A minibinder on the helical face of DinB

The binder covered a largely helical face of damage-inducible protein DinB, where a strip of alanines and valines ran between charged side chains.

Target sequence: MIDGACVRLLARYNRWQNQNIVGTAATLAEAERRRDRGAFFGSIHGTLSHLVWADGMWTSRLVPDAPRPPGGVAESATLYPDWDDLVARRAVLDERLVAFADAIDDGWLTGDLVWFSGAAGRELRQPRWRTILHVFNHQTHHRGQVHAMLTQAGARPGDTDLMLMPE

Starting binder, 72 residues: MEFKSEEERKEAEKLAKQFAKEFLINMKALSRNPKDKKRQDKVKKIVDETLLKNPALMRLFLKALDEELEKQ

In silico complex, binder last:
């Protein structure tokens, strides 16, 4: 299992990398962020919109009083059409994840989360540490897609190595 | 940790709402000029003051951020 210290590290790495990816994407023209580049969610903007939706969905399951986003996976890539709004939502989610990581302990992580999975079409039960690991793994997965699209567009994202994360 | 009085709670809510508005203004500005060091530092200061103060202020700040975003 992953412990609370690991979750705190992953939340901060996730925030740092989202600032890196979003900051790099902000240097592109709007049309370049929206260009369909063949990614699973099409574009840089679409993939980032999906990530905001997915993290919102997971925080609504894991964090008390966190709001549930509207829609499902099919709408996620178009749910947040305004770039300034998308950037603000990404930042809020990252701060929420850091605060959440600072609030949990190892005992809470071994307990179960029960939720309805749209992807599975049924109720699922998993240890919370496993669902949290999925959140950060899913982020890294799609950030990899965004990173590739940024380099294709001629942008240069910053460092990705965890050991280079600022203190 | 909870607040000692309803008046203390209301003042913390007012402060959290002020921080939330300022946070979003700076984040939207950074979406257009991500290298703006002054705004980067301001955002970091807001987060440090809410996250380091106490869990109740942090919770109010995050709630205020969600509310501001829903007004958009």
């Amino acid at each position: 299992m992953i412990d609370g210290a690991c979750v705190r590290l992953l939340a901060r790495y996730n925030r740092w990398q989202n600032q890196n990816i979003v900051g790099t994407a902000a240097t592109l023209a709007e049309a370049e962020r929206r260009r369909d580049r063949g990614a699973f969610f099409g574009s840089i903007h679409g993939t980032l919109s999906h990530l905001v939706w997915a993290d919102g969905m997971w925080t609504s399951r894991l964090v008390p009083d966190a709001p549930r986003p509207p829609g499902g996976v099919a709408e996620s890539a178009t749910l947040y059409p305004d770039w300034d709004d998308l950037v603000a939502r990404r930042a809020v989610l990252d701060e929420r994840l850091v605060a959440f990581a600072d609030a949990i302990d190892d005992g809470w992580l071994t307990g179960d989360l029960v939720w309805f999975s749209g992807a599975a079409g049924r109720e699922l039960r998993q240890p919370r540490w496993r669902t949290i690991l999925h959140v950060f793994n899913h982020q890294t997965h799609h950030r990899g897609q965004v990173h590739a699209m940024l380099t294709q567009a001629g942008a240069r994202p910053g460092d990705t190595d965890l050991m280079l994360m600022p203190e | 940790m909870e607040f000692k009085s309803e008046e203390e709670r209301k003042e913390a809510e007012k402060l959290a709402k002020q921080f939330a508005k300022e946070f979003l203004i700076n984040m939207k500005a950074l979406s257009r000029n991500p290298k703006d060091k002054k705004r980067q530092d301001k955002v970091k200061k807001i987060v440090d003051e809410t996250l380091l103060k106490n869990p109740a202020l942090m919770r109010l700040f995050l709630k205020a951020l969600d509310e501001e975003l829903e007004k958009q």

Every structure and every effect on binding described here was a computational judgment of the interface, not a measurement.

The binder's first helix lay along target Asp84, Val87, Ala88, Ala91 and Glu95, and its third along Arg89, Val92, Arg96 and Ala99. Its second helix also reached Glu95. Each round changed the template, meaning the best design so far, and was compared with it.

Round 1. With tyrosine in place of binder Val47, predicted recognition of the target was poorer. The valine, on the second helix, had rested against target Glu95. Tyrosine kept that contact and added Val98, but binder Ser31 lost its backbone hydrogen bond to target Trp83, and binder Pro34 left target Ala26. The larger ring may have levered up that end of the interface.

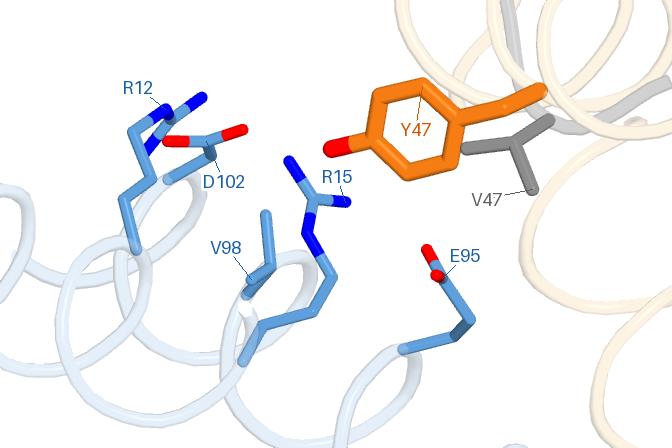
Tyrosine (orange) in place of binder Val47 (gray), with target Arg12, Arg15, Glu95, Val98 and Asp102 in blue. Throughout, dashed lines are the polar contacts of just the one model drawn; a bond that most other predictions lack is treated as absent in the text.

Round 2. Glutamate in place of binder Leu69 was predicted to leave the binder far less able to bind. This third-helix leucine had lain against target Arg89 and Val92, and the variant could not be placed reliably. A carboxylate might pair with the arginine, but it would probably be a poor cover for the nonpolar valine.

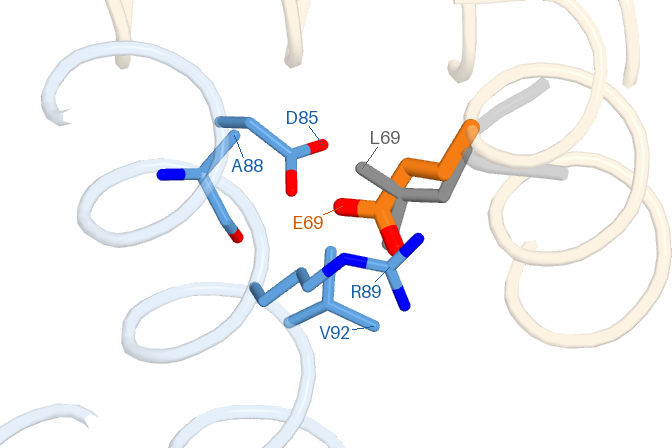
Glutamate in place of binder Leu69, overlaid on the template's pose beside target Ala88, Arg89 and Val92.

Round 3. Glutamate in place of binder Asp66 was expected to weaken binding. From the third helix, the aspartate had touched target Pro67 and formed a salt bridge with Arg96. Glutamate kept the charge and added one methylene, yet the binder's position became uncertain. The extra reach may have fitted poorly in this particular template.

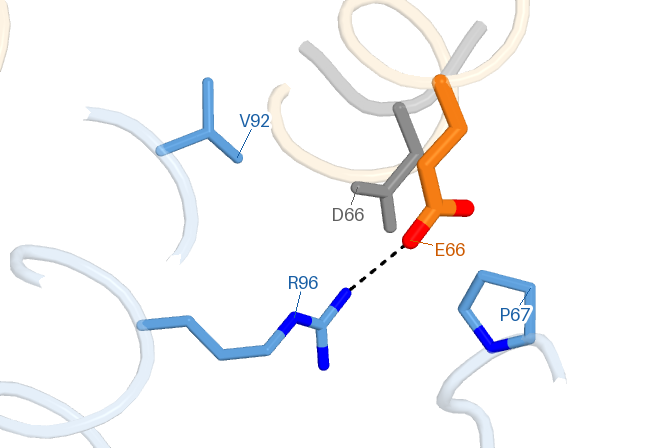
Glutamate in place of binder Asp66, near target Pro67, Val92 and Arg96.

Round 4. Threonine in place of binder Pro34, methionine in place of Asp66 and tryptophan in place of Leu69 appeared to compromise modelled binding severely. The loop proline had met target Gly23 and Ala26. The changes removed its rigidity, took away the charge facing target Arg96 and put a bulky ring by Val92. No dependable complex emerged, and any of the three could have contributed.

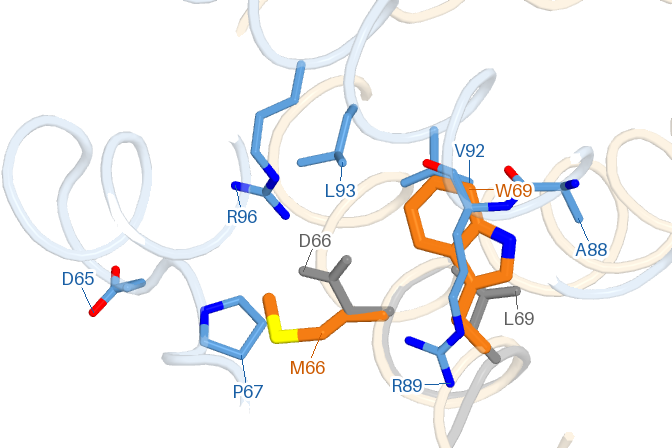
Tryptophan in place of binder Leu69 and methionine in place of Asp66, overlaid on the template's pose near target Pro67, Arg89, Val92 and Arg96.

Round 5. With arginine in place of binder Lys63, glutamate in place of Asp66 and phenylalanine in place of Leu69, computed recognition was poorer. Lys63 had only grazed target Arg96, and its replacement found no lasting partner. The binder shifted, so that Glu66 paired with target Arg89 instead of Arg96, and Phe69 lay on target Asp85, Ala88 and Arg89, away from Val92. Binder Phe23 traded target Ala91 and Glu95 for Val92, binder Leu52 reached target Ala99, and binder Lys28 left target Ala88. The new contacts apparently did not make up for the old.

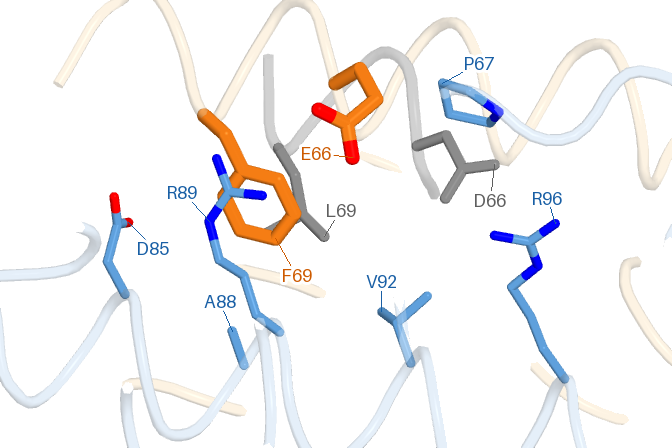
Phenylalanine in place of binder Leu69 and glutamate in place of Asp66, with target Asp85, Ala88, Arg89 and Arg96.

Round 6. Tyrosine in place of binder Arg32 was predicted to make the design much less able to bind. The first-helix arginine had formed a salt bridge with target Asp84, which a neutral phenol could not reproduce. The variant had no well-defined position, suggesting that the charge pair helped to locate this helix.

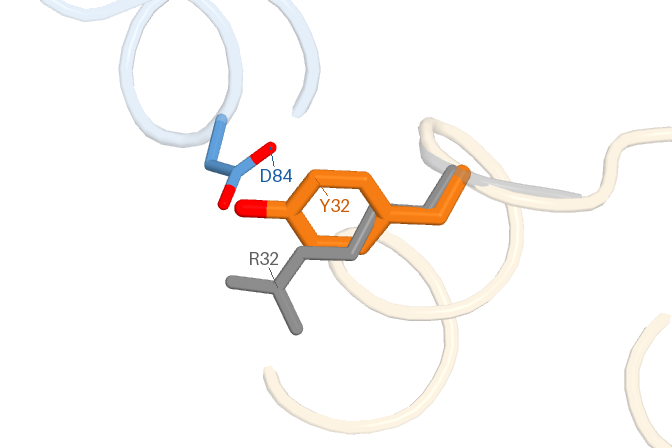
Tyrosine in place of binder Arg32, superimposed on the template's pose beside target Asp84.

Round 7. Glutamine in place of binder Leu24, aspartate in place of Ser31 and alanine in place of Val47 were expected to weaken binding greatly. Leu24 had brushed target Ala88 and Val92, while binder Ser31 had hydrogen-bonded to target Trp83 and Asp84 and nestled against Val87. The new arrangement was unresolved. Repulsion between the added aspartate and target Asp84 was plausible, but could not be separated from the other changes.

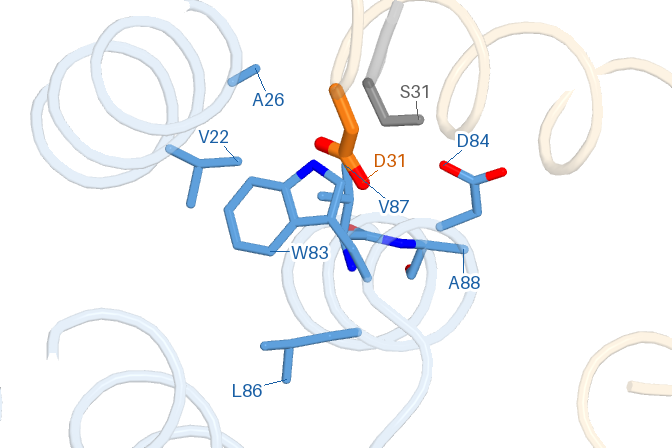
Aspartate in place of binder Ser31, overlaid on the template's pose near target Trp83, Asp84, Leu86 and Val87.

Round 8. Aspartate in place of binder Ser31, phenylalanine in place of Leu65 and valine in place of Leu69 appeared to compromise predicted binding. Both leucines had covered target Val92, and now one position grew while the other shrank. An acid was again introduced near target Asp84. Without a trustworthy placement, the loss could not be assigned to either site.

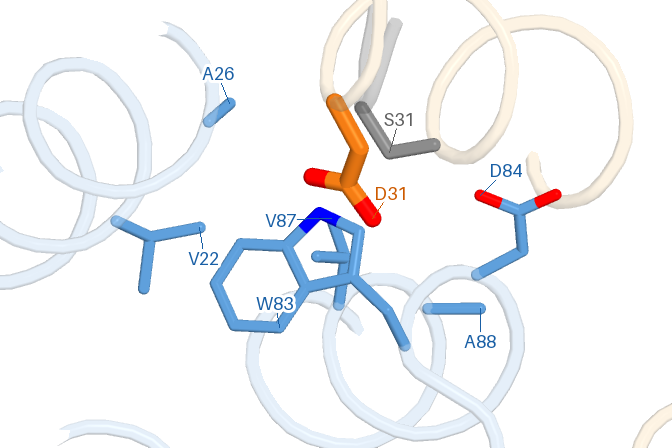
Aspartate in place of binder Ser31, set on the template's pose among target Ala26, Trp83, Asp84 and Val87.

Round 9. With alanine in place of binder Val47 as the only change, predicted recognition was far poorer. Alanine lacked the two methyl groups with which valine had reached target Glu95, and the binder's placement became doubtful. Since tyrosine had also lost ground, the position seemed to suit a side chain of intermediate size.

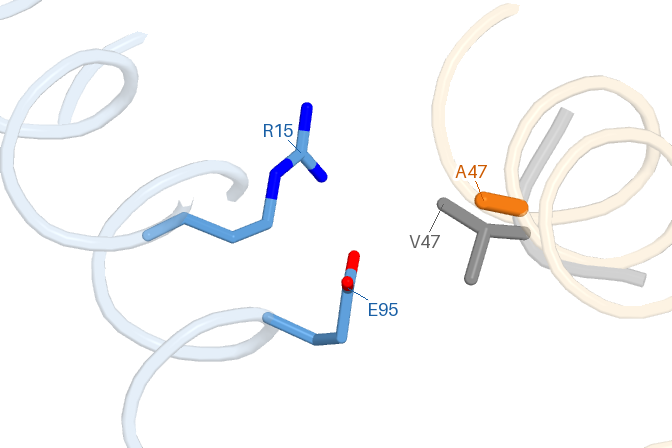
Alanine in place of binder Val47, near target Arg15 and Glu95.

Round 10. Arginine in place of binder Lys28 was computed to leave the binder far less able to bind. The first-helix lysine had lain against target Asp84 and Ala88, and the variant gave no convincing complex. Charge was conserved, so the broader guanidinium group may have been at fault, although the contacts did not explain so large a loss.

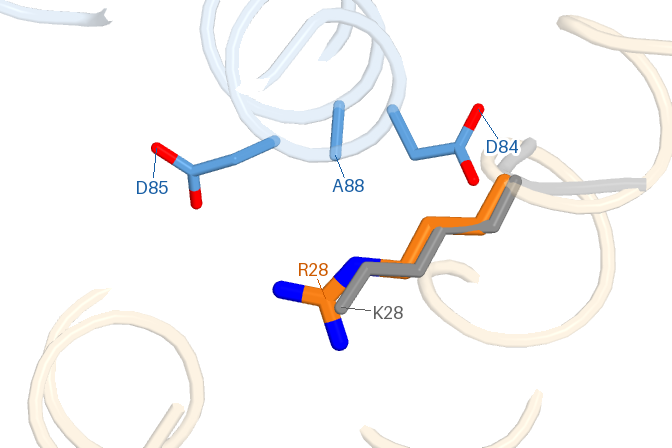
Arginine in place of binder Lys28, beside target Asp84, Asp85 and Ala88.

Round 11. Leucine in place of binder Lys28, methionine in place of Arg32 and phenylalanine in place of Leu69 were expected to weaken binding sharply. Two positive charges disappeared from around target Asp84, and a ring replaced the leucine over Val92. The new contacts were uncertain, but the result agreed with earlier losses involving each of these binder positions.

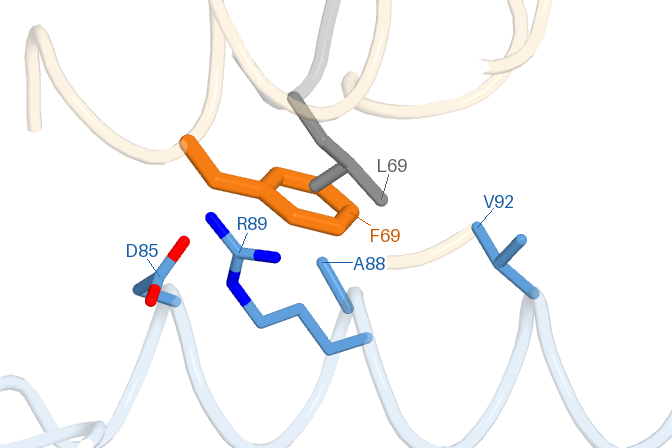
Phenylalanine in place of binder Leu69, with target Asp85, Ala88, Arg89 and Val92.

Round 12. Lysine in place of binder Glu70 appeared to compromise computed binding badly, so the starting design remained the template. The third-helix glutamate had only skimmed target Pro67, too slight a contact to explain why the variant found no secure position. Reversing the charge may have made this helix less attractive to the target's arginines.

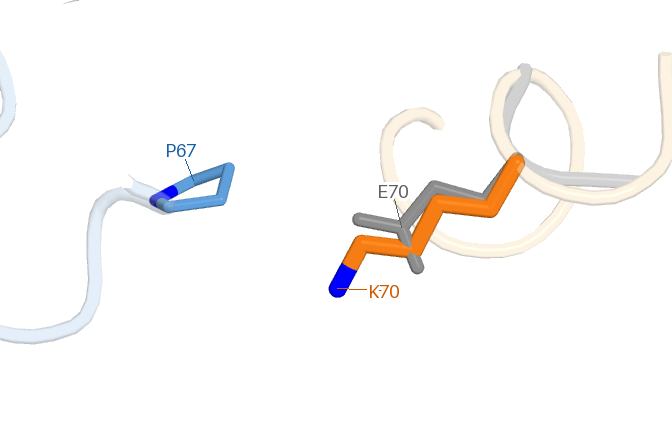
Lysine in place of binder Glu70, overlaid on the template's pose next to target Pro67.

Round 13. With tyrosine in place of binder Phe23, arginine in place of Lys45 and glutamate in place of Asp66, predicted recognition was far better, and this variant became the template. On the first helix, Tyr23 kept the ring's contacts with target Ala91 and Glu95 and added a hydrogen bond to Glu95. Binder Glu66 retained the contact with target Pro67 and the salt bridge to Arg96. Binder position 45 had no consistent target partner before or after. Elsewhere, binder Leu52 gained target Ala99 and binder Met58 gained target Glu95, while binder Lys28 left target Ala88. The backbone hydrogen bonds from binder Ser31 and Leu62 to target Trp83 and Arg96, respectively, were lost. The tyrosine hydroxyl offered a plausible explanation, especially as Glu66 alone had fared worse, but no variant isolated it.

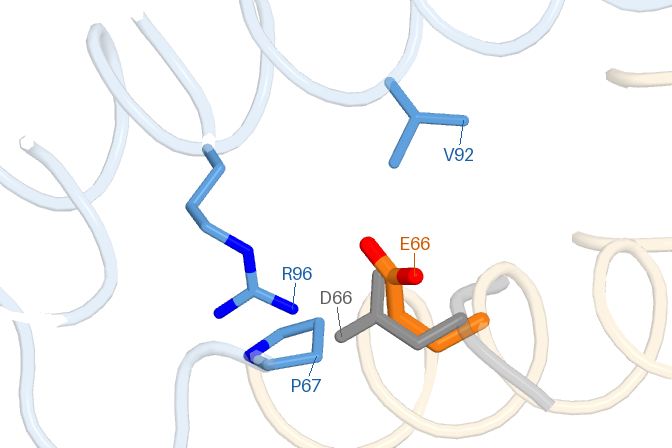
Glutamate in place of binder Asp66, beside target Pro67, Val92 and Arg96.

Round 14. Methionine in place of binder Ile46 was predicted to leave the design better able to bind, and was carried into the template. Neither side chain made sustained contact with the target from this second-helix position. Binder Tyr23, however, gained a hydrogen bond to the backbone of target Ala91. The flexible, unbranched methionine may have adjusted packing within the binder and so reseated the tyrosine.

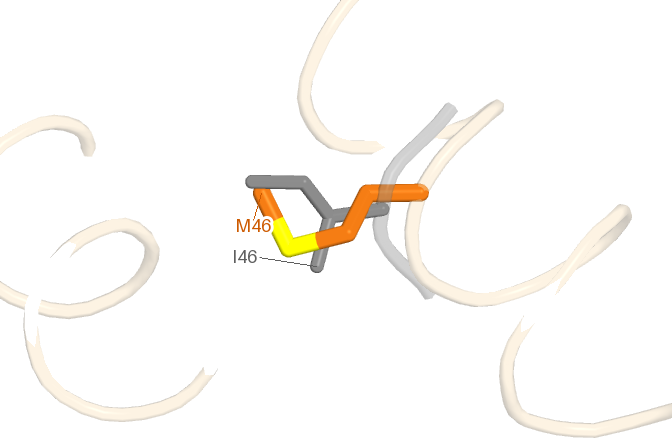
Methionine in place of binder Ile46, with no target residue near enough to be shown.

Round 15. Leucine in place of binder Arg32, aspartate in place of Lys44 and leucine in place of Met58 were expected to weaken binding greatly. Lys44 had stood near the like-charged target Arg15, so an acid there was chemically reasonable. Any benefit was presumably outweighed by losing the salt bridge to target Asp84, disturbing the methionine's contacts with Glu95 and Ala99, or both. The modelled complex was too uncertain to tell.

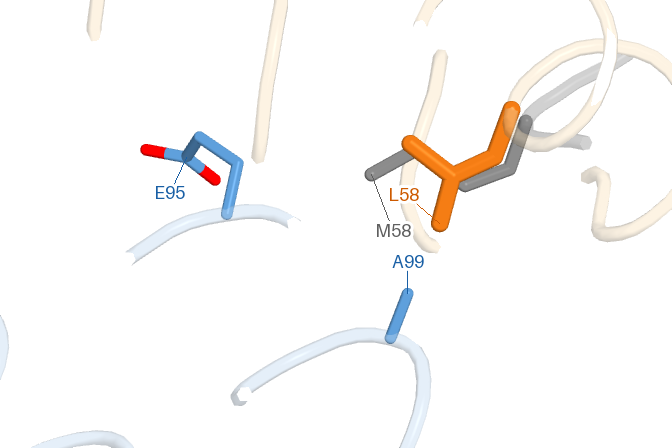
Leucine in place of binder Met58, near target Glu95 and Ala99.

Round 16. Glutamate in place of binder Ser31 appeared to compromise predicted binding severely. In this template the serine had a hydrogen bond to target Trp83, whereas the variant could not be positioned with confidence. A longer, negative side chain probably crowded the site or repelled target Asp84, consistent with the losses in both variants carrying aspartate here.

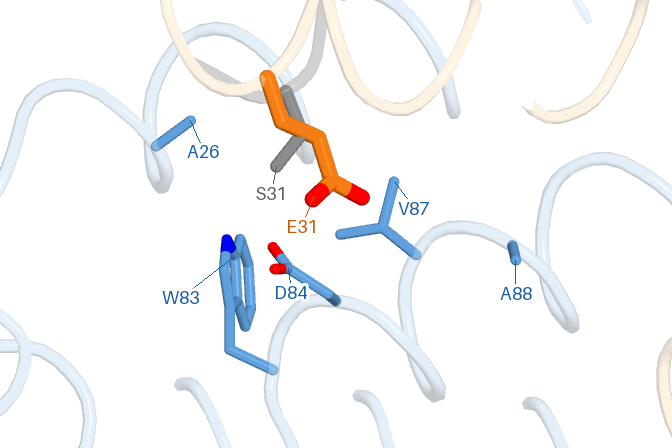
Glutamate in place of binder Ser31, superimposed on the template's pose near target Trp83, Asp84 and Val87.

Round 17. With phenylalanine in place of both binder Tyr23 and Met27, and lysine in place of Leu52, computed recognition was far poorer. The changes removed the hydroxyl that had bonded to target Ala91 and Glu95, put a rigid ring where methionine had met Ala91, and brought a charge to the nonpolar contact with Val98 and Ala99. Each was a plausible cost, and no reliable structure distinguished among them.

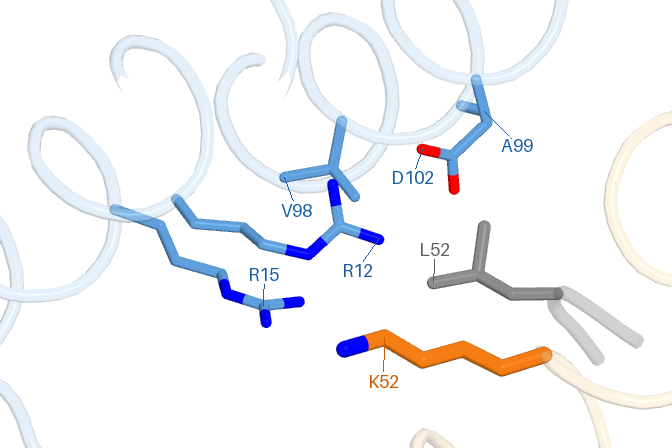
Lysine in place of binder Leu52, with target Arg12, Arg15, Val98, Ala99 and Asp102.

Round 18. Methionine in place of binder Leu24, arginine in place of Ser31 and glutamine in place of Leu65 were predicted to leave the binder far less able to bind. Leu24 had made only glancing contact with target Ala88 and Val92. Arginine may have been too large for the serine's place by target Trp83, and glutamine too polar to cover Val92, but the variant's position remained unclear.

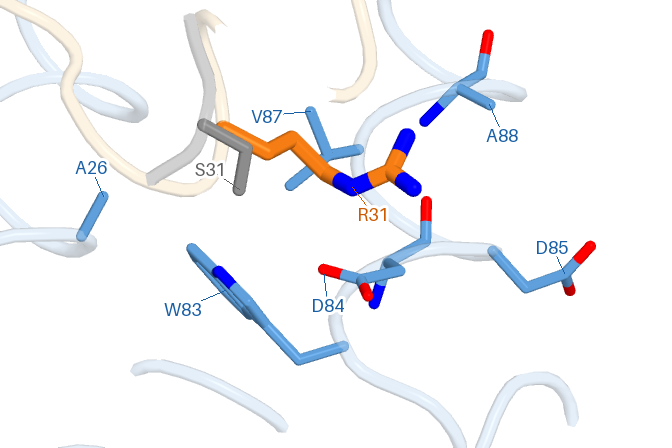
Arginine in place of binder Ser31, overlaid on the template's pose among target Trp83, Asp84, Asp85 and Val87.

The best design came from round 14 and was predicted to bind far better than the starting one. It carried tyrosine in place of Phe23, arginine in place of Lys45, methionine in place of Ile46 and glutamate in place of Asp66.

Final binder: MEFKSEEERKEAEKLAKQFAKEYLINMKALSRNPKDKKRQDKVKRMVDETLLKNPALMRLFLKALEEELEKQ

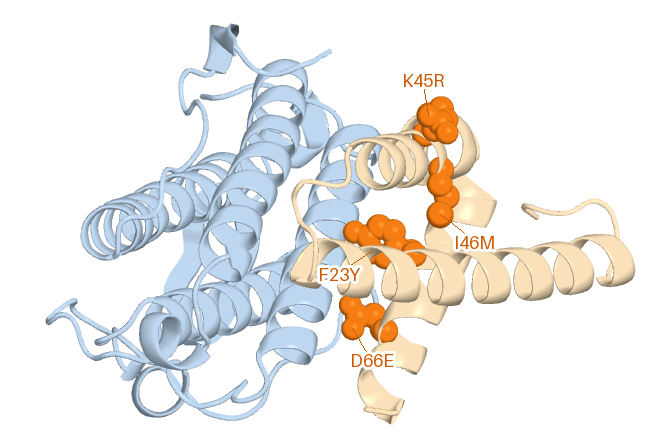
The final complex, with the target pale blue, the binder pale orange and the side chains that differed from the start as orange spheres.

The predictions favored a binder that covered the target's nonpolar strip with aliphatic side chains: Met27 on target Ala91, Leu65 and Leu69 on target Val92, and Leu52 and Met58 on target Ala99. Target Glu95 was enclosed by binder Tyr23, Val47, Met58 and Leu62. Valine suited position 47 better than alanine or tyrosine, and the best designs had a hydrogen-bonding ring at 23, although its separate worth was untested. Away from direct contact, methionine was preferred to isoleucine at 46.

Around this center, the predictions favored binder Arg32 opposite target Asp84, lysine over arginine at binder position 28, and a small hydrogen-bonding serine at 31. An acid at binder position 66 paired with target Arg96, though glutamate succeeded only alongside Tyr23 and Arg45. The final model also paired binder Asp48 with target Arg15, a contact no round tested directly. The predictions weighed against charged or long side chains at binder position 31, neutral ones at 32, an acid at 69 and a reversed charge at 70. Aromatic rings at 65 or 69 were also suspect, but were seen only in combination with other changes.